The target was a phosphate ABC transporter substrate-binding protein from an uncultured Pseudoteredinibacter species.

Target sequence: MFKKLSLIAATIAAFSSSACFADLAVITHPSASINASKAEVSALFLGKSKSLGGQKLTPIDQEEGSPSRDQFYQLLSNKNPSQLNAYWARIVFTGKGQPPKALMDDSEVKEFVASNTDSIAYIDSGEVDDSVKVIMTVK

Starting nanobody, numbered sequentially along the chain: EVQLVESGGGLVQTGGSLRLSCTASGSIFRFILMGWYRQVPGTQYELVAGILSADNTFYEDSVKGRFTISRDNAKNTLYLQMNSLKPEDTGMYYCAGLGRNLRIDSWGQGTQVTVSS

Predicted starting complex, target first:
């Protein structure tokens, strides 16, 4: 006769909603018309390709320590910060490329993308507005 | 500032072996990658080998199977074991460290390796 299951369920639901991570949005300039998979976006940011959907795009990264950066590379590339650094270290040391240009945070990359027609970046989905176009959402 | 000092170069006959050492003045844990370049004077630097902080190694194709890169963290020393040496391996060998900023921020003065026919 006790409603202890309803209290446990409410506690679990509250814990689940409070532990919800914000989605990431992959963004471009509003004029872009791009259809791409997660793998194609990952390849672009890892310097494995120069284009998405036949369009040359410049990936814009965020600086080390950005939560959106850590989340992006974990979700799209299965790389934690240490693994990402090791990946780029080898590419740089062998002279095979350089990491993307990095800006400070969601706000800076959004402003850059809003002003640069050939750029692509990622931000917290909650930071999206009509200055940019979302080409995918990553959970 | 971490300084890198190479040693162990010299004159050796074809088919011979040398072991290069690179001793750091401080902890090599500041580098996410350490490695070796070589240069014949008047040419570009050529990658030889590298070792990552997780002990993953990689080699230029012409030295694979003949050269082995390793490190001793307690001695802050990087090694290059060079076996089956060829005249084409002749050059100045440089130790380099790549920091967390993804730039080579330490570079040795080099040690000469000369392989005679």

All structures and effects were computed rather than measured, with each outcome drawn from a comparison of predicted interfaces.

The first step combined Leu52→Val and Phe58→Tyr in the binder's CDR2. Leu52 had rested on target Ala86, and Phe58 on target Arg90, Phe93 and Thr94. In predicted binding, the pair was a large regression from the starting design. The variant could not be placed reliably on the target. A shorter side chain at 52 or an added hydroxyl at 58 may have disturbed the packing, but their effects could not be separated.

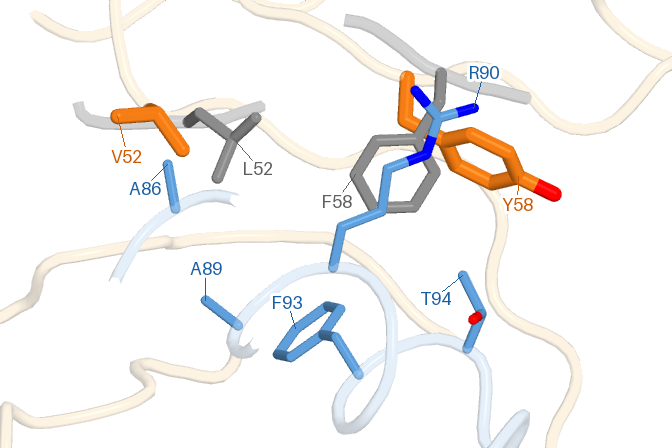
Leu52→Val and Phe58→Tyr near target Ala86, Arg90, Phe93 and Thr94, with old side chains gray, new ones orange and target residues blue. In every panel, a dashed line is a polar contact in that particular model; only those that persist from model to model count as bonds in the text.

Ile104→Leu changed a CDR3 residue that lay against target Phe93. Its effect on predicted binding was about neutral, and the starting design was retained. Leucine met the same aromatic ring, which suggested that this contact could accept either branching pattern in an aliphatic side chain of this size.

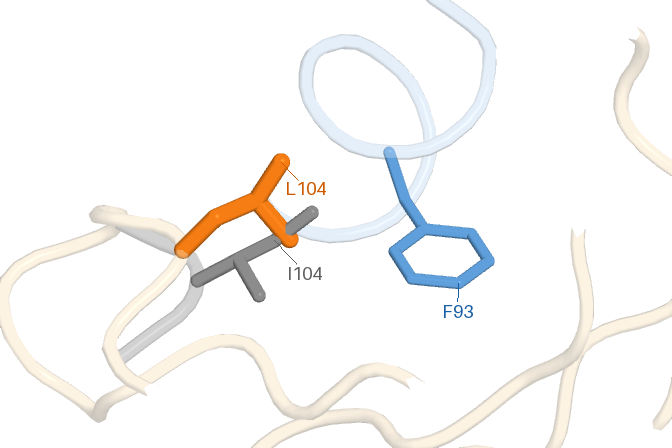
Ile104→Leu beside target Phe93.

In CDR1, Ile32→Phe replaced a side chain that touched Asn85 and Ala89 on a helical stretch of the target. The sequence containing it was predicted to bind far more loosely, and no dependable bound arrangement emerged. Because the mutation was made alone, the loss belonged to this position. A rigid ring was probably too bulky for the space beside the helix.

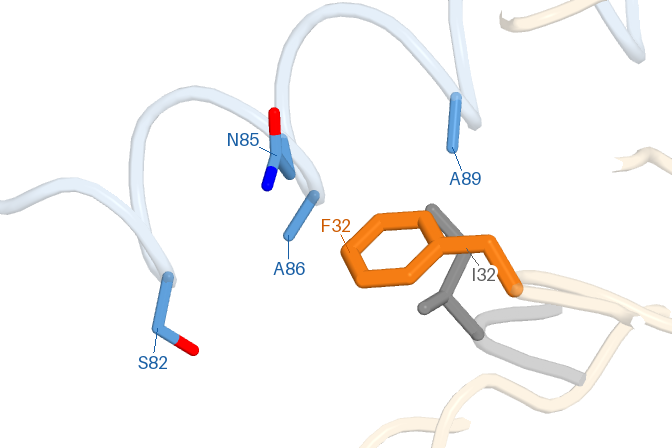
Ile32→Phe near target Ser82, Asn85, Ala86 and Ala89.

The next step joined Leu52→Ser and Phe58→Trp in CDR2 with Leu102→Gln in CDR3. On the target, Leu52 had covered Ala86, Phe58 had met Arg90, Phe93 and Thr94, and Leu102 had reached Trp88, Ala89 and Pro99. Under these mutations, modelled binding was much worse, and the binder's placement became uncertain. Making both leucines polar plausibly removed useful hydrophobic surface, although the larger ring at 58 could also have been responsible.

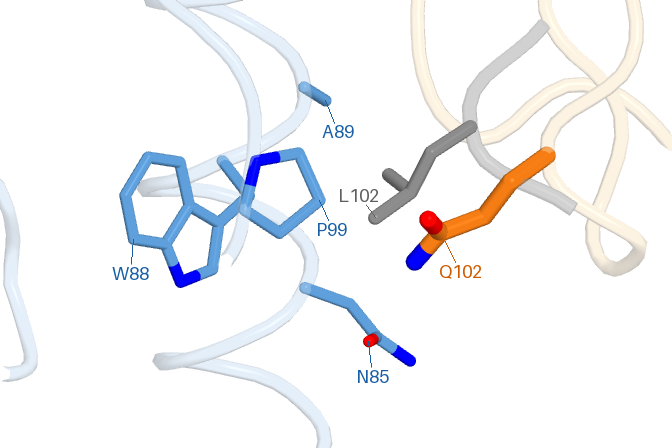
Leu102→Gln, overlaid on the earlier design's pose, with target Asn85, Trp88, Ala89 and Pro99.

Ala96→Asp, Arg100→Ser and Ile104→Phe all fell in CDR3. Ala96 and Ile104 had bordered target Phe93, while Arg100 only grazed target Glu64. The combination was evaluated for its predicted effect on binding and proved strongly unfavorable. No trustworthy complex was obtained. Burying a carboxylate beside an aromatic ring costs hydration energy, so Asp96 was a reasonable suspect, as was crowding by Phe104.

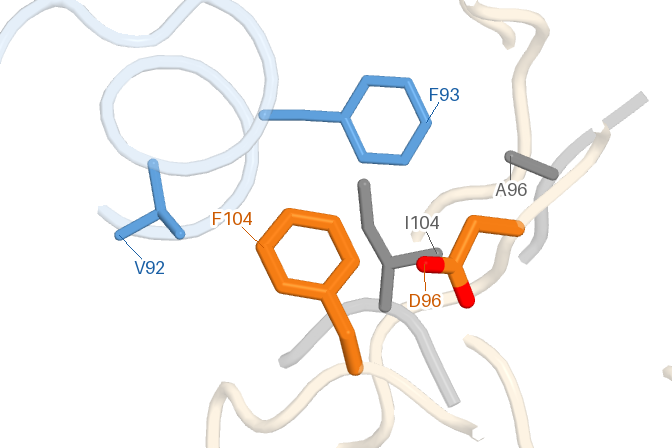
Ala96→Asp and Ile104→Phe near target Val92 and Phe93.

Leu33→Thr in CDR1 was paired with Leu102→Ser in CDR3. Leu33 had sat against target Ala89 and Phe93, and Leu102 against target Trp88, Ala89 and Pro99. The prediction was a steep regression from the best design so far, still the starting sequence, and gave no clear binding geometry. Both replacements were smaller and more polar than leucine and may have left the target's nonpolar surface poorly covered.

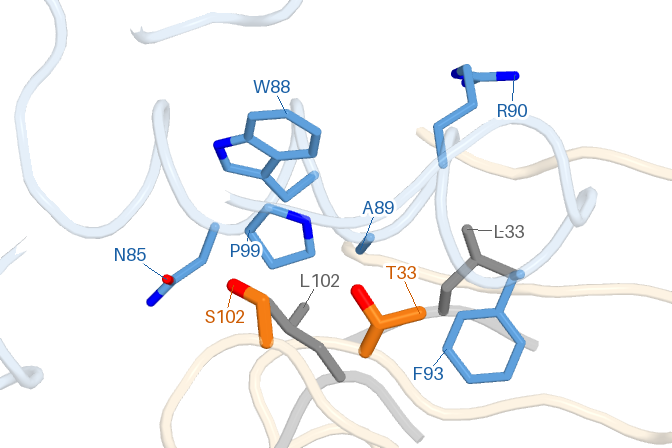
Leu33→Thr and Leu102→Ser with target Trp88, Ala89, Phe93 and Pro99.

Leu33→Gln came next, together with Leu98→Phe in CDR3. Both leucines had contacted target Ala89 and Phe93, and Leu98 also reached target Val92. The computed effect on binding was strongly negative, with the complex too uncertain for new contacts to be read. Either a polar amide or a bulky ring could have been a poor match for this closely packed hydrophobic patch.

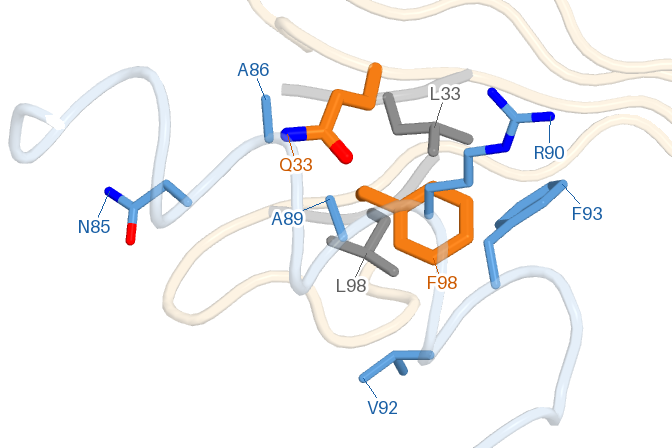
Leu33→Gln and Leu98→Phe, overlaid on the earlier design's pose, near target Ala89, Val92 and Phe93.

Arg103→Lys altered a CDR3 residue that had no persistent contact with the target. The sequence containing it was predicted to bind about as tightly as before and was not adopted. Lysine likewise found no lasting partner, and elsewhere binder Ile32 lost its contact with target Asn85. Exchanging one positive side chain for another outside the contact surface apparently mattered little.

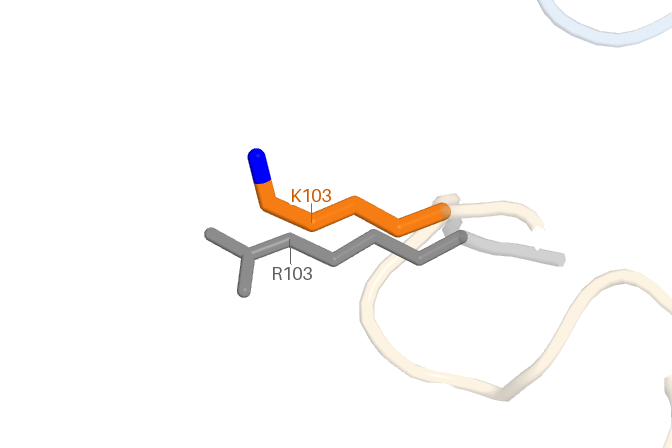
Arg103→Lys, with no target residue close enough to be drawn.

The following step brought together Met34→Leu in CDR1 and Arg100→Lys and Leu102→Phe in CDR3. Met34 and Arg100 had only brushed target Phe93 and Glu64, respectively, whereas Leu102 lay on target Trp88, Ala89 and Pro99. Under these mutations, predicted binding was better, and all three were carried forward.

Phe102 kept the leucine's partners and added target Asn85 and Val92. Leu34 remained marginal and Lys100 had no stable contact, while binder Ile32 and Leu98 lost touch with target Asn85 and Phe93, respectively. The broader nonpolar face of Phe102 offered the likeliest explanation, though this step did not isolate it.

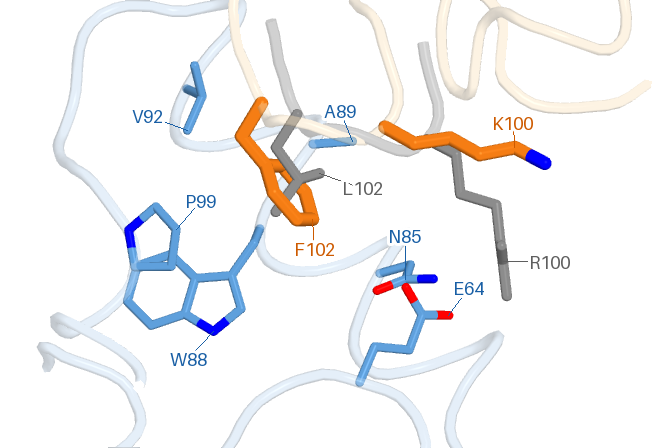
Leu102→Phe and Arg100→Lys with target Glu64, Asn85, Trp88, Ala89, Val92 and Pro99.

On that background, Leu52→Ile and Asn56→Asp were made in CDR2. Leu52 had leaned on target Ala86, which Asn56 scarcely reached. In the prediction, the pair was an improvement on the best design so far, and both were kept. Ile52 preserved the Ala86 contact, and Asp56 formed a salt bridge with target Arg90. Binder Leu98 regained target Phe93 as Phe102 gave up target Val92. The new charge pair may have supplied the gain, but a better fit of isoleucine could not be excluded.

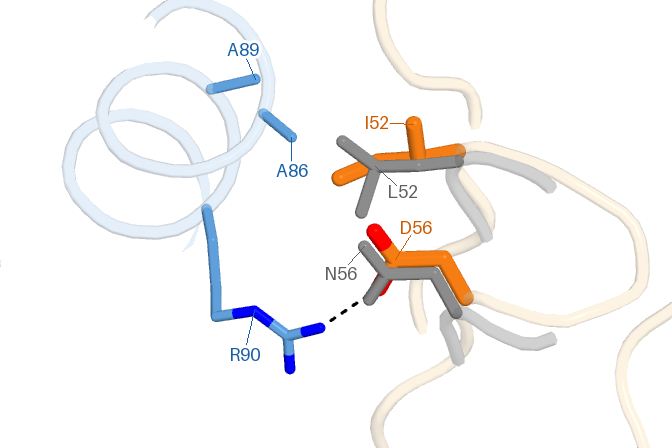
Leu52→Ile and Asn56→Asp beside target Ala86, Ala89 and Arg90.

Leu98→Val shortened the CDR3 side chain that faced target Ala89, Val92 and Phe93. When its effect on binding was computed, the verdict was favorable, and it joined the best design so far. Valine kept the same partners. Elsewhere, binder Leu33 gained contact with target Arg90 and Lys100 formed a salt bridge with target Glu64, while Ala96 parted from target Phe93. The smaller hydrophobic side chain seemingly let the neighboring loops settle more comfortably against the target.

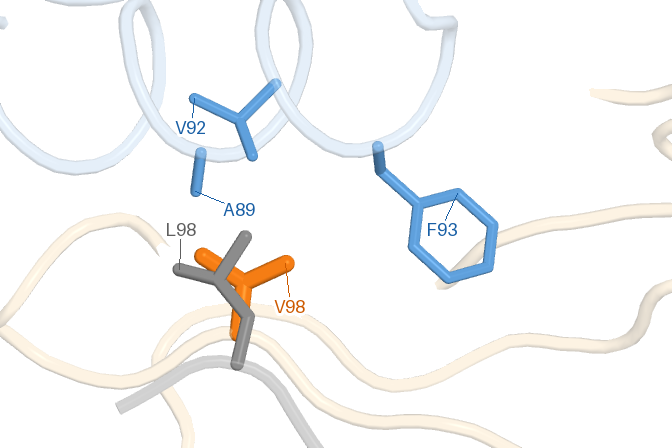
Leu98→Val against target Ala89, Val92 and Phe93.

Phe102→Arg put a charge where the binder's ring had met target Asn85, Trp88, Ala89 and Pro99. The effect on predicted binding was negative, so phenylalanine stayed. On the target, arginine made a salt bridge with Asp61, a hydrogen bond with Asn85 and packing contacts with Leu84, Trp88 and Pro99, but it also approached the positively charged Arg69. Binder Val98 lost target Val92, and the bridge from Lys100 to target Glu64 disappeared. Repulsion and these losses probably outweighed the new polar bonds.

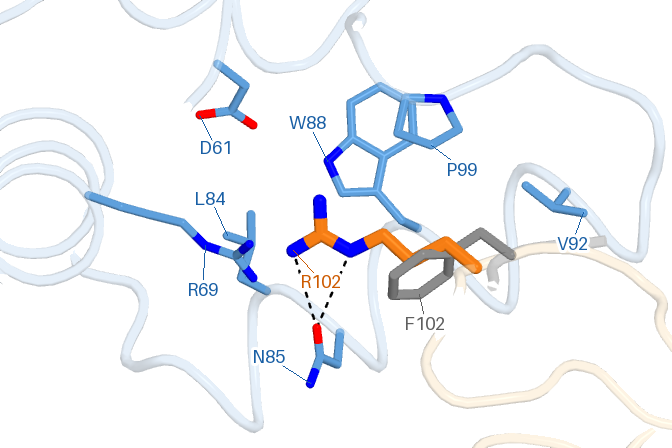
Phe102→Arg among target Asp61, Arg69, Leu84, Asn85, Trp88 and Pro99.

Ile32→Trp, Leu33→Ile and Gly35→His were then combined in CDR1. Ile32 had touched target Asn85 and Ala89, Leu33 had covered target Ala89, Arg90 and Phe93, and Gly35 lay just within reach of that same Phe93. The resulting sequence was expected to bind far more loosely and had no well-defined position on the target. Tryptophan may have repeated the crowding inferred for phenylalanine at 32, though altered branching at 33 or added bulk at 35 could also have contributed.

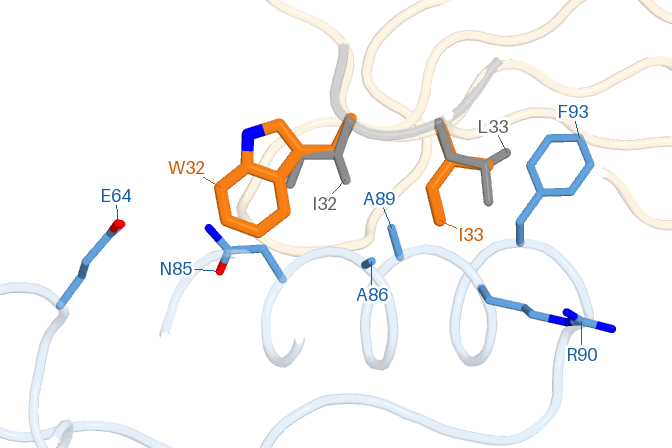
Ile32→Trp and Leu33→Ile, overlaid on the earlier design's pose, near target Asn85, Ala89, Arg90 and Phe93.

Gly35→Val, made alone, added a side chain where the binder had only skimmed target Phe93. Under this mutation, modelled binding was far worse, and no convincing complex formed. Glycine probably left room for the target's ring or allowed a local backbone shape that larger residues could not. Either reading also fitted the earlier variant carrying histidine there.

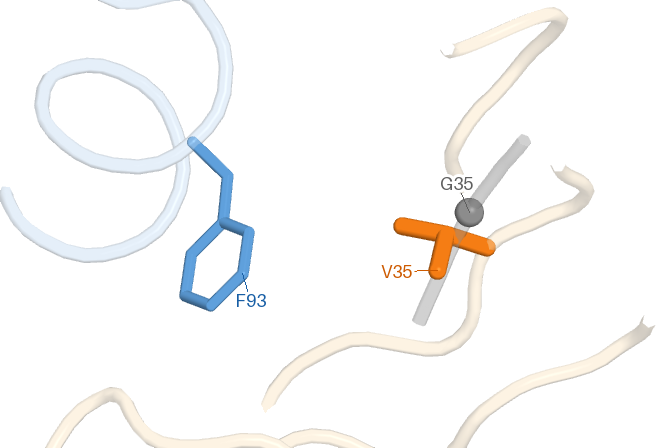
Gly35→Val beside target Phe93.

Another step combined Phe58→Asp in CDR2 with Val98→Thr and Lys100→Thr in CDR3. Phe58 had lain across target Arg90, Phe93 and Thr94, Val98 had met target Ala89, Val92 and Phe93, and Lys100 had paired with target Glu64. The predicted effect on binding was judged strongly unfavorable, and the bound geometry was unresolved. The variant removed an aromatic surface, put a hydroxyl in a nonpolar contact and gave up a charge pair, any of which might have been costly.

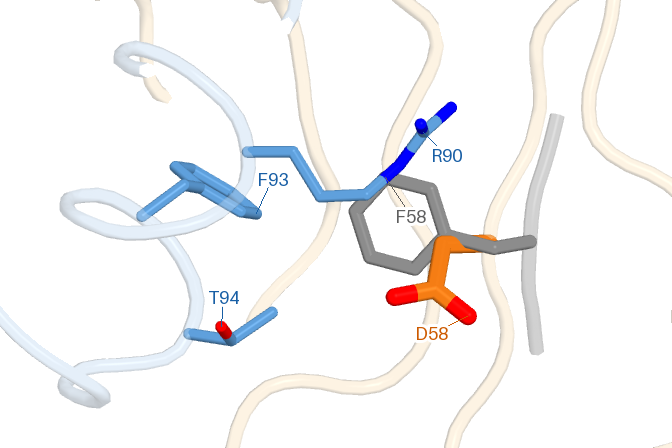
Phe58→Asp near target Arg90, Phe93 and Thr94.

Ile52→Phe in CDR2 was coupled with Phe102→Leu, which restored the original CDR3 residue. Ile52 had contacted target Ala86, and Phe102 target Asn85, Trp88, Ala89 and Pro99. In computed binding, the pair was a regression from the best design so far and was set aside. Phe52 reached target Arg90 as well as Ala86, but Leu102 did not retain target Ala89. Binder Val98 and Lys100 again lost target Val92 and Glu64, as they had with arginine at 102. That recurrence suggested that Phe102 helped to position CDR3, although the ring at 52 may have shared responsibility.

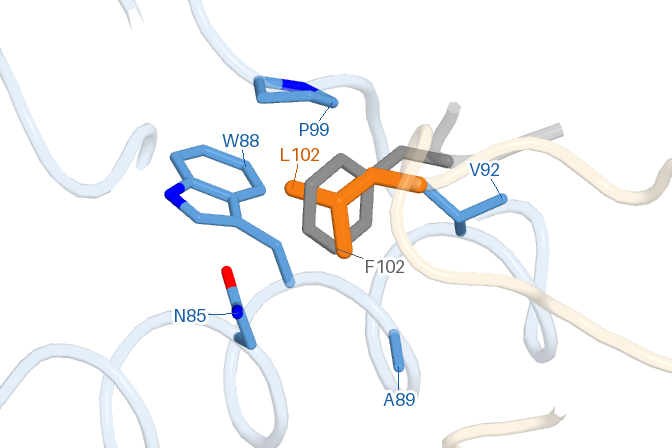
Phe102→Leu with target Asn85, Trp88, Ala89, Val92 and Pro99.

The best design overall carried Met34→Leu, Leu52→Ile, Asn56→Asp, Leu98→Val, Arg100→Lys and Leu102→Phe. It was predicted to bind far better than the starting nanobody, with a confidently modelled interface.

Final sequence: EVQLVESGGGLVQTGGSLRLSCTASGSIFRFILLGWYRQVPGTQYELVAGIISADDTFYEDSVKGRFTISRDNAKNTLYLQMNSLKPEDTGMYYCAGVGKNFRIDSWGQGTQVTVSS

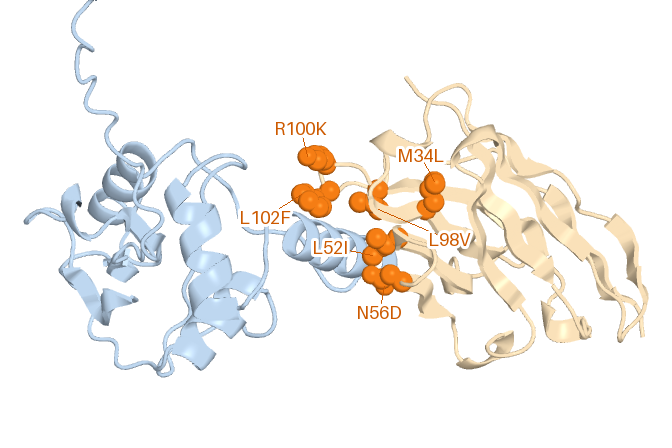
The whole final complex, with the target pale blue, the binder pale orange and side chains that differ from the start as orange spheres.

The predictions favored a closely fitted hydrophobic surface over the target's helical residues from Asn85 to Thr94. Target Phe93 was central, surrounded by binder Leu33, Phe58 and Val98 and by the framework residues Leu47 and Tyr37, the latter also hydrogen bonding to its backbone. The preferred binder had aliphatic side chains at 32, 33 and 52, compact valine at 98, glycine at 35, and phenylalanine at both 58 and 102, where the second ring reached target Trp88 and Pro99. Complementary charges suited the margins: Lys100 paired with target Glu64, and Asp56 with target Arg90 when introduced, although that bridge was not among the final design's main contacts. Conservative exchanges at binder positions 103 and 104 were tolerated without gain.

The predictions disfavored an aromatic ring at binder position 32, added bulk at 35 and arginine at 102, each tested alone. On the less direct evidence of combined mutations, they also argued against replacing Phe58 and against polar or charged side chains at 33, 52, 96, 98 and 102.